The starting design was a 94-residue minibinder set against a Cyanovirin-N domain-containing protein from Auriculariales.

Target sequence: MRFSAPVALLVSLAALAQAQQFVNFGQTCSSIQLVGSGATQQLEATCRNTSSGDNGAQVIALSTCLTNINGSLRCQFNGNALASCTGCSLSGTSLTCSCAENGTGQSDSTTIDLNTCIGNQNGRMFC

Starting binder: QLKEFFSEEEAFFLMSALKNILYNLDKEQRKIFKKIVKKYGLNFSYEIGFAEFEDILKDPKKREKMIKVLEEFIKYINEKSAKLAKLMIEVLKQ

Predicted structure:
């Protein structure tokens, strides 16, 4: 289906507004940092809500949003990545951890952009 | 460049959404995705990454094929991924 330029712009803007719920949390969240340590380490951010404000600092556990696939971080709800990943650091929205490979005794340095995994649902991070 | 067809925000969304969908597939869903991609004549490798997706986005004929891939793939993925795929289709059809 093809629309005129003004209608096509409105459709794209509406789609992008809905997309904020699922991906690209960094576009609507700020003060992004890691808090805590170990298996329960959390991502903290202040995210825009639908009432033209924010909810203050909110947290989500990294293990809720991430899994370790043979030494590589990937998005997966309740993937429990920090059971086998350690030493996580954050640069902007890019998370780098040392994650164990399957059955080798070795760990790999792995990086994922959390914008891939995390959105913002009305001021709360969502994955 | 992708800027001729998509805003920076649109391009960033399309790339992030595709990665999110693909990262959340199980082994059988990956097999299904690869078959559907091949069915519509696209050269897209899950393992090579997303440079091929940028090439798809730059070509109107490949974008039409990608829309068909997404429309067919929706019935094999979870509700969240299906919502993302539908939003991708809306942006791709502009």
């Amino acid at each position: 289906m093809r629309f005129s330029a003004p209608v096509a712009l409105l459709v794209s803007l509406a789609a992008l507004a809905q997309a904020q719920q699922f991906v690209n949390f960094g576009q609507t969240c700020s003060s992004i940092q890691l808090v805590g340590s170990g298996a329960t380490q959390q991502l903290e951010a202040t995210c825009r809500n639908t009432s033209s404000g924010d909810n203050g600092a909110q947290v989500i556990a990294l293990s809720t949003c991430l899994t370790n696939i043979n030494g590589s971080l990937r998005c997966q709800f309740n993937g429990n990545a920090l059971a086998s990943c350690t030493g996580c650091s954050l640069s902007g929205t890019s998370l780098t951890c040392s994650c164990a490979e399957n059955g080798t005794g070795q760990s790999d340095s792995t990086t994922i952009d959390l914008n891939t995994c995390i959105g913002n649902q009305n001021g709360r991070m969502f994955c | 460049q992708l800027k001729e067809f998509f805003s920076e925000e649109e391009a960033f969304f399309l790339m992030s959404a595709l990665k999110n969908i693909l990262y959340n597939l199980d082994k059988e869903q990956r097999k299904i995705f690869k078959k559907i991609v091949k069915k519509y004549g696209l050269n897209f490798s899950y393992e090579i990454g997303f440079a091929e997706f940028e090439d798809i986005l730059k070509d109107p004929k490949k974008r039409e094929k990608m829309i068909k891939v997404l429309e067919e793939f929706i019935k094999y993925i979870n509700e969240k991924s299906a919502k993302l795929a539908k939003l991708m289709i809306e942006v791709l059809k502009q």

All structures and binding effects described here were computed, and none was measured.

The binder met the target mainly through helices 1 and 5. Along helix 1, Glu9, Glu10 and Phe13 lay against the target helix carrying Leu16, while Phe12 and Ser16 met target Asn24. Farther along, binder Asn20 and Tyr23 reached target Thr116. From helix 5, Lys80, Lys83, Leu84 and Leu87 gathered around target Phe22. Each round edited the best binder so far, called the template.

## Round 1: Leu87 to Gly

With Leu87 changed to Gly, the binder's hold was predicted to loosen sharply. The leucine had rested against target Ala15, Gln18, Ala19 and Phe22, and without it no reliable bound pose emerged. Glycine has no side chain to cover this largely nonpolar patch and also tends to destabilize helices, so either effect could have contributed. Leu87 stayed.

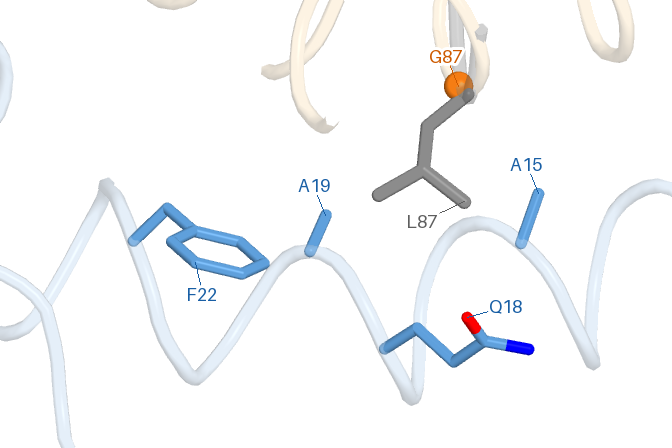
Leu87 to Gly, laid onto the template's pose, with the old residue in gray, the new in orange, and target Ala15, Gln18, Ala19 and Phe22 in blue. Throughout, dashed lines are the polar contacts of just the one model drawn; a bond that most other predictions lack is treated as absent in the text.

## Round 2: Leu87 to Ser

For the Leu87 to Ser variant, binding was expected to be far weaker than the template's. Again the binder could not be placed with confidence. Serine is short and polar, probably a poor substitute for leucine against the target's alanines and Phe22 ring. The edit was dropped.

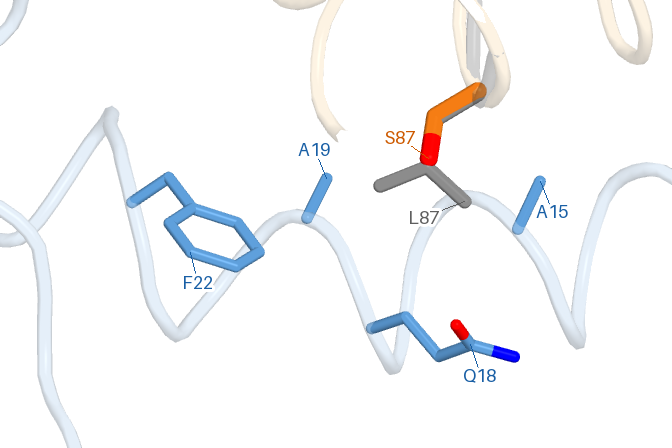
Leu87 to Ser, laid onto the template's pose beside target Ala15, Gln18, Ala19 and Phe22.

## Round 3: Glu9 to Asp and Asn24 to Arg

The variant combining Glu9 to Asp and Asn24 to Arg was predicted to bind more avidly than the template. Binder Asn24 had only grazed target Cys75, Gln76 and Phe77. The longer arginine lay against Cys75 and hydrogen-bonded to the backbone of target Cys127. Meanwhile, Asp9 gave up the glutamate's packing against target Leu16, merely brushing it and Gln27. The arginine's reach seemed the likelier source of the gain, though neither edit was tested alone. Both entered the template.

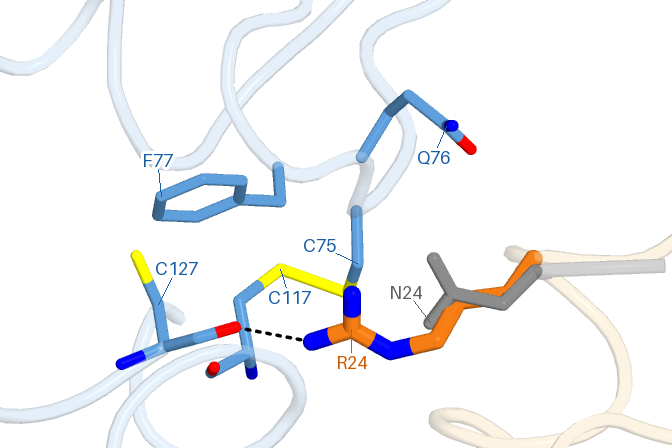
Asn24 to Arg, with target Cys75, Gln76, Phe77, Cys117 and Cys127.

## Round 4: Asn20 to Glu

Computed binding after Asn20 to Glu was far worse than the template's. The asparagine had touched target Val23 and hydrogen-bonded to the backbone of target Thr116, whereas the variant had no dependable pose. Glutamate is longer, charged and unable to donate a hydrogen bond, which suggested that this spot suited a compact, neutral amide. Asn20 was kept.

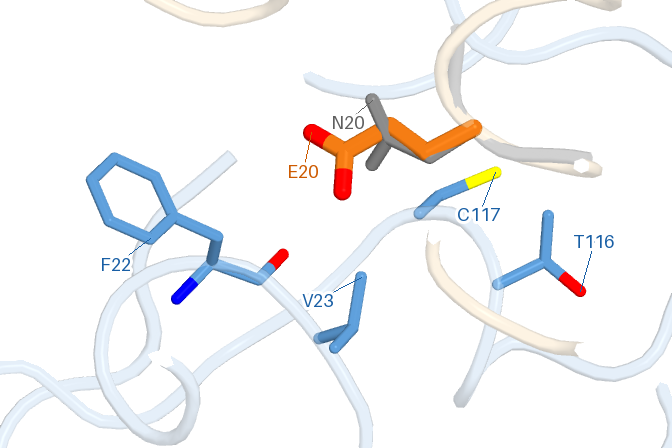
Asn20 to Glu, laid onto the template's pose beside target Phe22, Val23, Thr116 and Cys117.

## Round 5: Tyr23 to Pro

With Tyr23 changed to Pro, the modelled grip on the target weakened greatly. The tyrosine had nestled against target Arg74, Cys75, Ile112 and Thr116, and the variant's placement was uncertain. Proline removed the broad aromatic ring and, lacking a backbone amide hydrogen, may also have distorted helix 1. The template was unchanged.

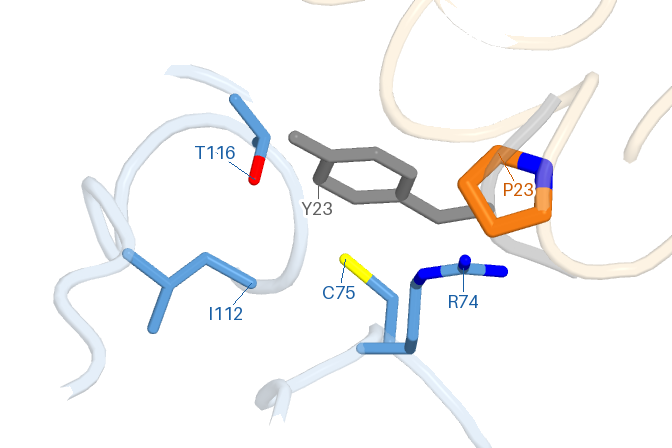
Tyr23 to Pro, with target Arg74, Cys75, Ile112 and Thr116.

## Round 6: Glu10 to Gln

For the Glu10 to Gln variant, binding was expected to be stronger than the template's. Both side chains hydrogen-bonded to target Ser12 and leaned on target Leu16, so the contacts did not explain the gain. Possibly a neutral amide was easier than a charged carboxylate to shield from water beside the leucine. Gln10 joined Asp9 and Arg24 in the template.

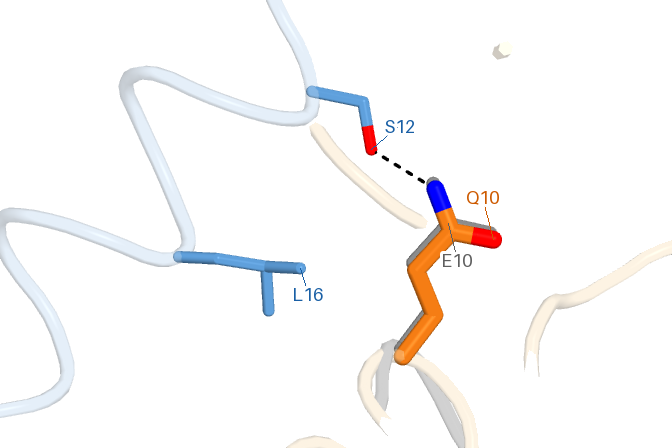
Glu10 to Gln, with target Ser12 and Leu16.

## Round 7: Asp9 to Lys and Leu87 to Thr

The variant carrying Asp9 to Lys and Leu87 to Thr was predicted to bind much less avidly than the template. No convincing pose was found. Lysine reversed a charge at the fringe, near target Leu16 and Gln27, while threonine shortened the side chain that had covered target Ala19 and Phe22. The latter echoed the serine result, but the charge reversal could also have mattered. Neither was kept.

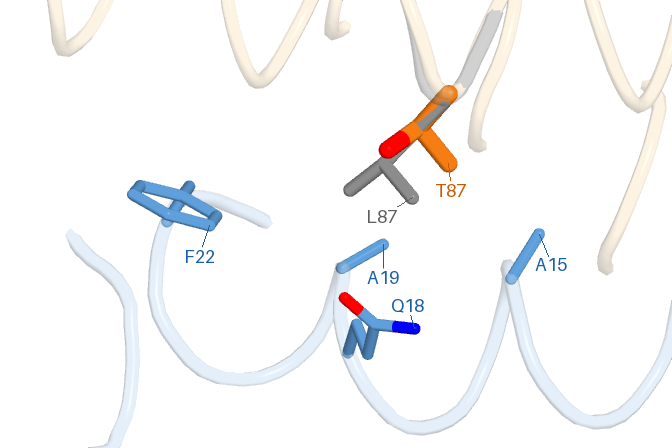
Leu87 to Thr, laid onto the template's pose beside target Ala15, Gln18, Ala19 and Phe22.

## Round 8: Arg24 to Met and Lys83 to Leu

After Arg24 to Met and Lys83 to Leu, computed binding fell far below the template's. In the template, Arg24 rested on target Cys75 and hydrogen-bonded to the backbone of Cys117 as well as Cys127, while Lys83 lay against target Phe22. The variant could not be positioned reliably. Each edit removed a positive charge, and methionine cannot supply arginine's hydrogen bonds, but their effects could not be separated. Both were discarded.

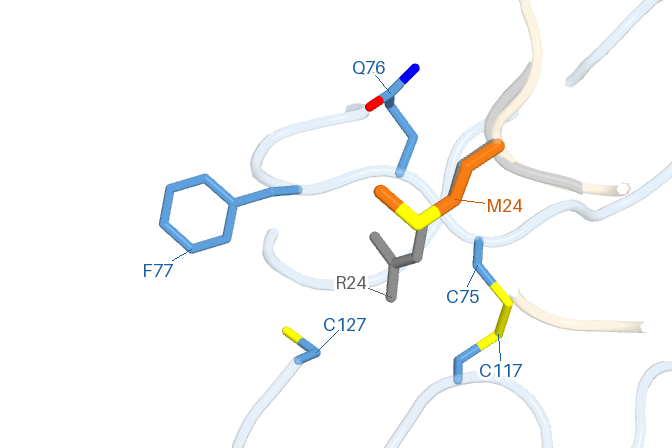
Arg24 to Met, laid onto the template's pose beside target Cys75, Gln76, Phe77, Cys117 and Cys127.

## Round 9: Asn20 to His and Arg24 to Tyr

With Asn20 to His and Arg24 to Tyr in place, the binder's hold was predicted to loosen greatly. Both original residues had hydrogen-bonded to the target's backbone, and the variant lacked a trustworthy pose. Histidine and tyrosine can form hydrogen bonds too, but their rigid rings may have held the polar groups out of position. The template kept Asn20 and Arg24.

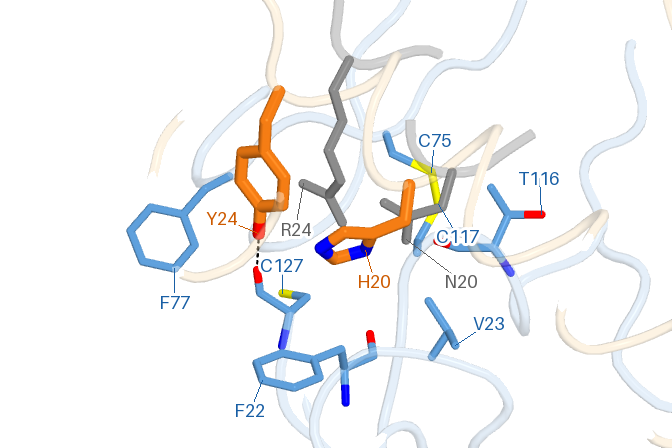
Asn20 to His and Arg24 to Tyr, with target residues including Val23, Cys75, Thr116, Cys117 and Cys127.

## Round 10: Phe12 to Ser and Glu47 to Tyr

For the variant with Phe12 to Ser and Glu47 to Tyr, expected binding was far weaker than the template's. Phe12 had spread across target Asn24, Gln27 and Asn115, whereas serine offered only a hydrogen bond to Asn24. In a binder loop, Glu47 had skimmed target Arg74, and tyrosine found no lasting contact. Binder Leu87 also lost its packing against target Ala19. The new hydrogen bond apparently could not offset these combined losses, and neither edit was retained.

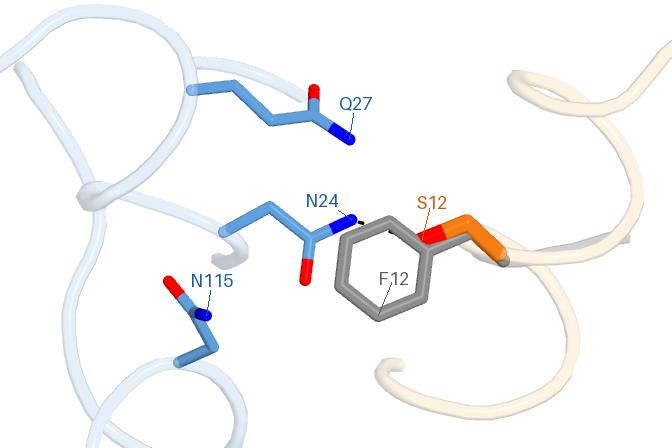
Phe12 to Ser, with target Asn24, Gln27 and Asn115.

## Round 11: Leu87 to Phe and Val91 to Asn

The variant pairing Leu87 to Phe with Val91 to Asn was predicted to bind far less avidly than the template. Phe87 met the same target residues as leucine had. Asn91, like valine, only brushed target Ser12 and Ala15, and also grazed Leu16. Elsewhere, binder Gln10 lost its hydrogen bond to target Ser12. The bulkier ring or the new polar group may have shifted the fit, though the contacts hardly explained so large a drop. Both edits were dropped.

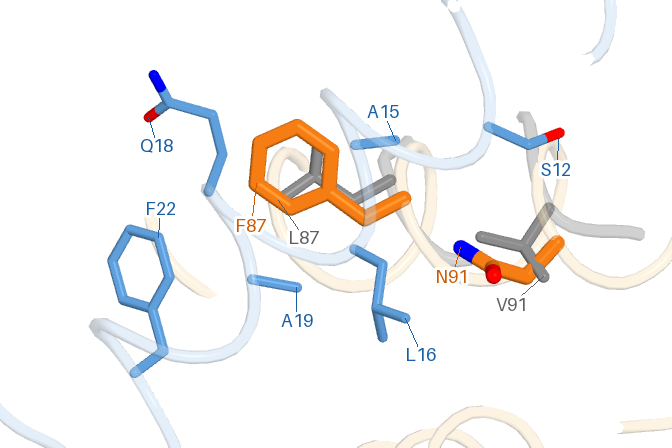
Leu87 to Phe and Val91 to Asn, with target Ser12, Ala15, Leu16, Gln18, Ala19 and Phe22.

## Round 12: Phe12 to Asn and Leu84 to Lys

Modelled binding after Phe12 to Asn and Leu84 to Lys was much worse than the template's. No dependable pose emerged. One edit removed the ring lying over target Asn24, Gln27 and Asn115, and the other put a charge where leucine had touched target Phe22. Either could have disrupted packing, and neither was carried forward.

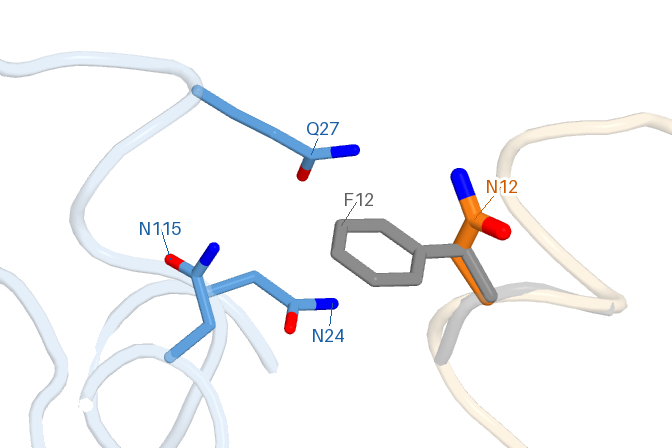
Phe12 to Asn, laid onto the template's pose beside target Asn24, Gln27 and Asn115.

## Round 13: Phe13 to Glu and Asn20 to Asp

With Phe13 to Glu and Asn20 to Asp present, the predicted hold slackened severely. The bound arrangement was uncertain. Phe13 had covered target Leu16, Ala19 and Val23, a nonpolar surface with little to offer a carboxylate. Aspartate kept the size of Asn20 but lacked its hydrogen-bond donor for the backbone of target Thr116. Both were plausible liabilities, and the template stood.

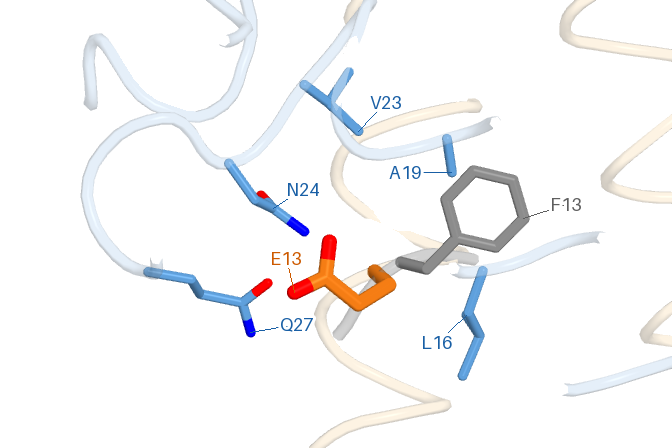
Phe13 to Glu, laid onto the template's pose beside target Leu16, Ala19, Val23, Asn24 and Gln27.

## Round 14: Tyr23 to Phe

For the Tyr23 to Phe variant, binding was expected to be weaker than the template's. The ring still met target Arg74, Cys75, Ile112 and Thr116, leaving the decline unexplained by contacts. Tyrosine's hydroxyl may have suited the partly polar surroundings, although no hydrogen bond was identified for it. Tyr23 remained.

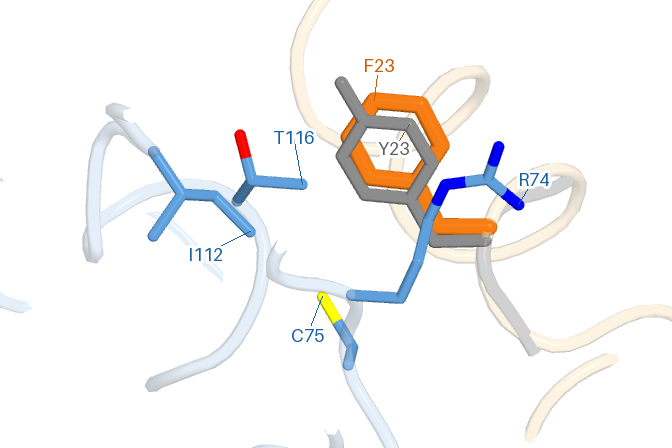
Tyr23 to Phe, with target Arg74, Cys75, Ile112 and Thr116.

## Round 15: Tyr23 to Phe and Glu90 to Asp

The variant with Tyr23 to Phe and Glu90 to Asp was predicted to bind less avidly than the template. Phe23 again kept the tyrosine's neighbors. Asp90 settled against target Val11, where glutamate had only grazed Val11 and Ala15. That closer contact apparently did not make up for the missing hydroxyl, and both edits were set aside.

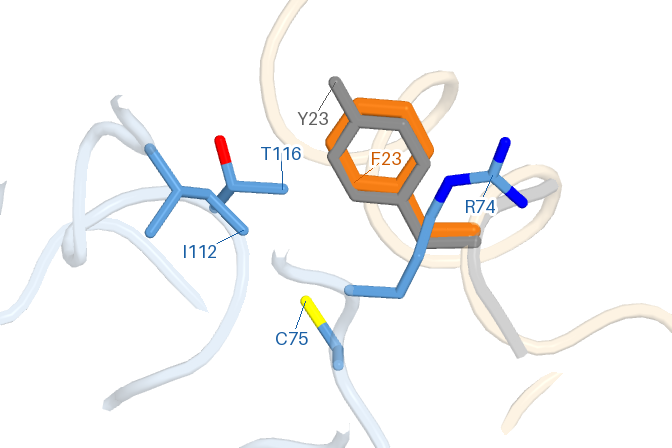
Tyr23 to Phe, shown among target Arg74, Cys75, Ile112 and Thr116.

## Round 16: Arg24 to Asp

Computed binding after Arg24 to Asp was far poorer than the template's. The variant had no reliable pose. Arginine had lain against target Cys75 and reached the backbones of Cys117 and Cys127. Aspartate is short, negative and cannot donate hydrogen bonds to backbone oxygens, so this lone edit suggested that arginine's reach, donors or charge mattered. Arg24 stayed.

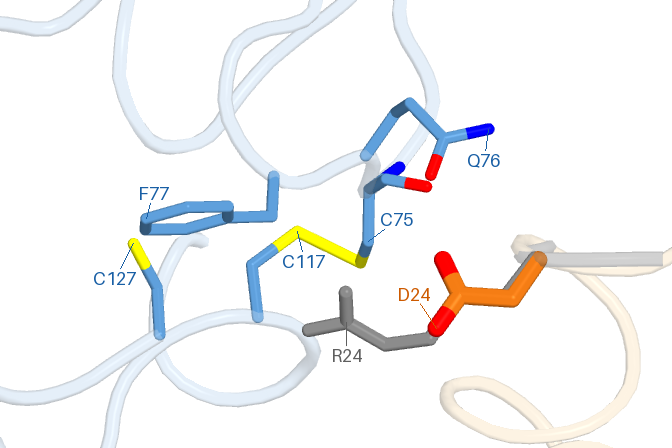
Arg24 to Asp, laid onto the template's pose beside target Cys75, Gln76, Phe77, Cys117 and Cys127.

## Round 17: Lys83 to Arg

With Lys83 changed to Arg, the binder's hold was predicted to loosen. Both residues leaned on target Phe22, so the contacts gave no clear cause. The positive charge was preserved, but arginine's broad, flat tip may have fitted less comfortably than lysine's small one. Lys83 was kept.

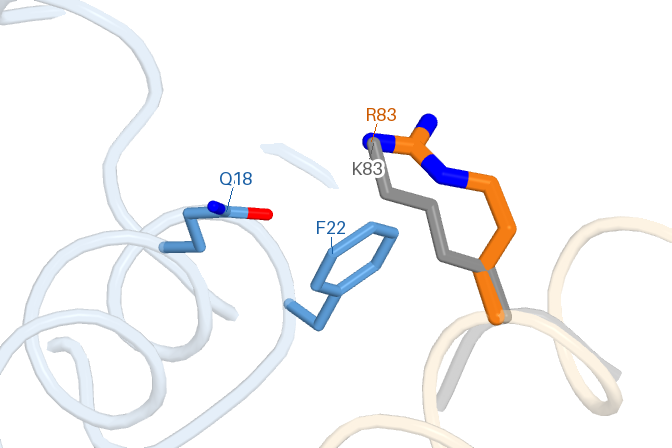
Lys83 to Arg, with target Gln18 and Phe22.

## Round 18: Lys83 to Met

For the Lys83 to Met variant, expected binding was much weaker than the template's. Methionine also lay against target Phe22, so that contact alone could not explain the result. It resembles lysine's flexible stem but lacks the charged end. Together with the milder loss for arginine, this suggested a role for positive charge here, consistent with the earlier pair that included leucine. The edit was rejected.

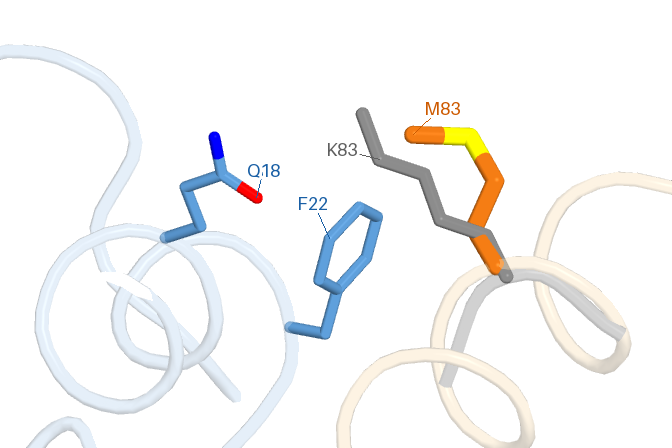
Lys83 to Met, with target Gln18 and Phe22.

## Round 19: Phe12 to Asn and Arg24 to Asp

The variant combining Phe12 to Asn and Arg24 to Asp was predicted to bind far less avidly than the template. It could not be placed with confidence. Gone were the ring over target Asn24, Gln27 and Asn115 and the arginine that had reached target Cys117 and Cys127. Asp24 alone had already produced a large loss, so the cost of Asn12 remained unknown. Neither edit was kept.

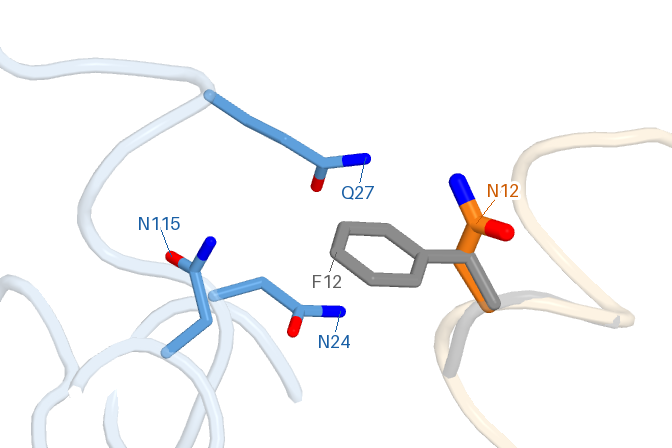
Phe12 to Asn, laid onto the template's pose beside target Asn24, Gln27 and Asn115.

## The resulting design and what the predictions favored

The best design overall carried Glu9 to Asp, Glu10 to Gln and Asn24 to Arg. Its predicted binding was far better than the starting design's, and its interface was modelled with confidence.

Final binder: QLKEFFSEDQAFFLMSALKNILYRLDKEQRKIFKKIVKKYGLNFSYEIGFAEFEDILKDPKKREKMIKVLEEFIKYINEKSAKLAKLMIEVLKQ

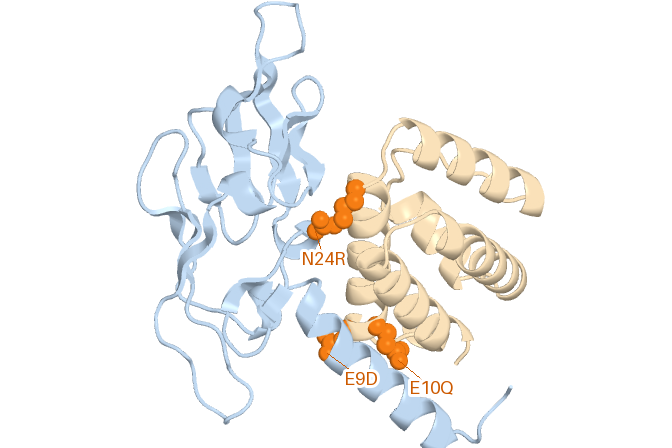
The whole final complex, with the target in pale blue, the binder in pale orange, and the side chains of binder Asp9, Gln10 and Arg24 as orange spheres.

On binder helix 1, the predictions favored aromatic rings interspersed with well-placed polar groups. Phe12 covered target Asn24, Gln27 and Asn115, and Phe13 covered target Leu16, Ala19 and Val23, though each was only changed alongside another edit. Tyr23 was preferred with its hydroxyl intact. Neutral amides suited binder positions 10 and 20, facing target Ser12 and the Thr116 backbone. At binder position 24, a long, positive arginine reached the backbones of target Cys117 and Cys127.

On helix 5, the favored designs surrounded target Phe22, with leucine at binder positions 84 and 87 and lysine at 83. Binder Ser16 and Lys80 supplied further hydrogen bonds, but were never varied.

The predictions argued against small side chains at binder position 87, acids at 20 or 24, proline at 23 and loss of the positive charge at 83. With less certainty, because the edits came in pairs, they also argued against polar replacements at 12, 13 or 84 and a bulky ring at 87.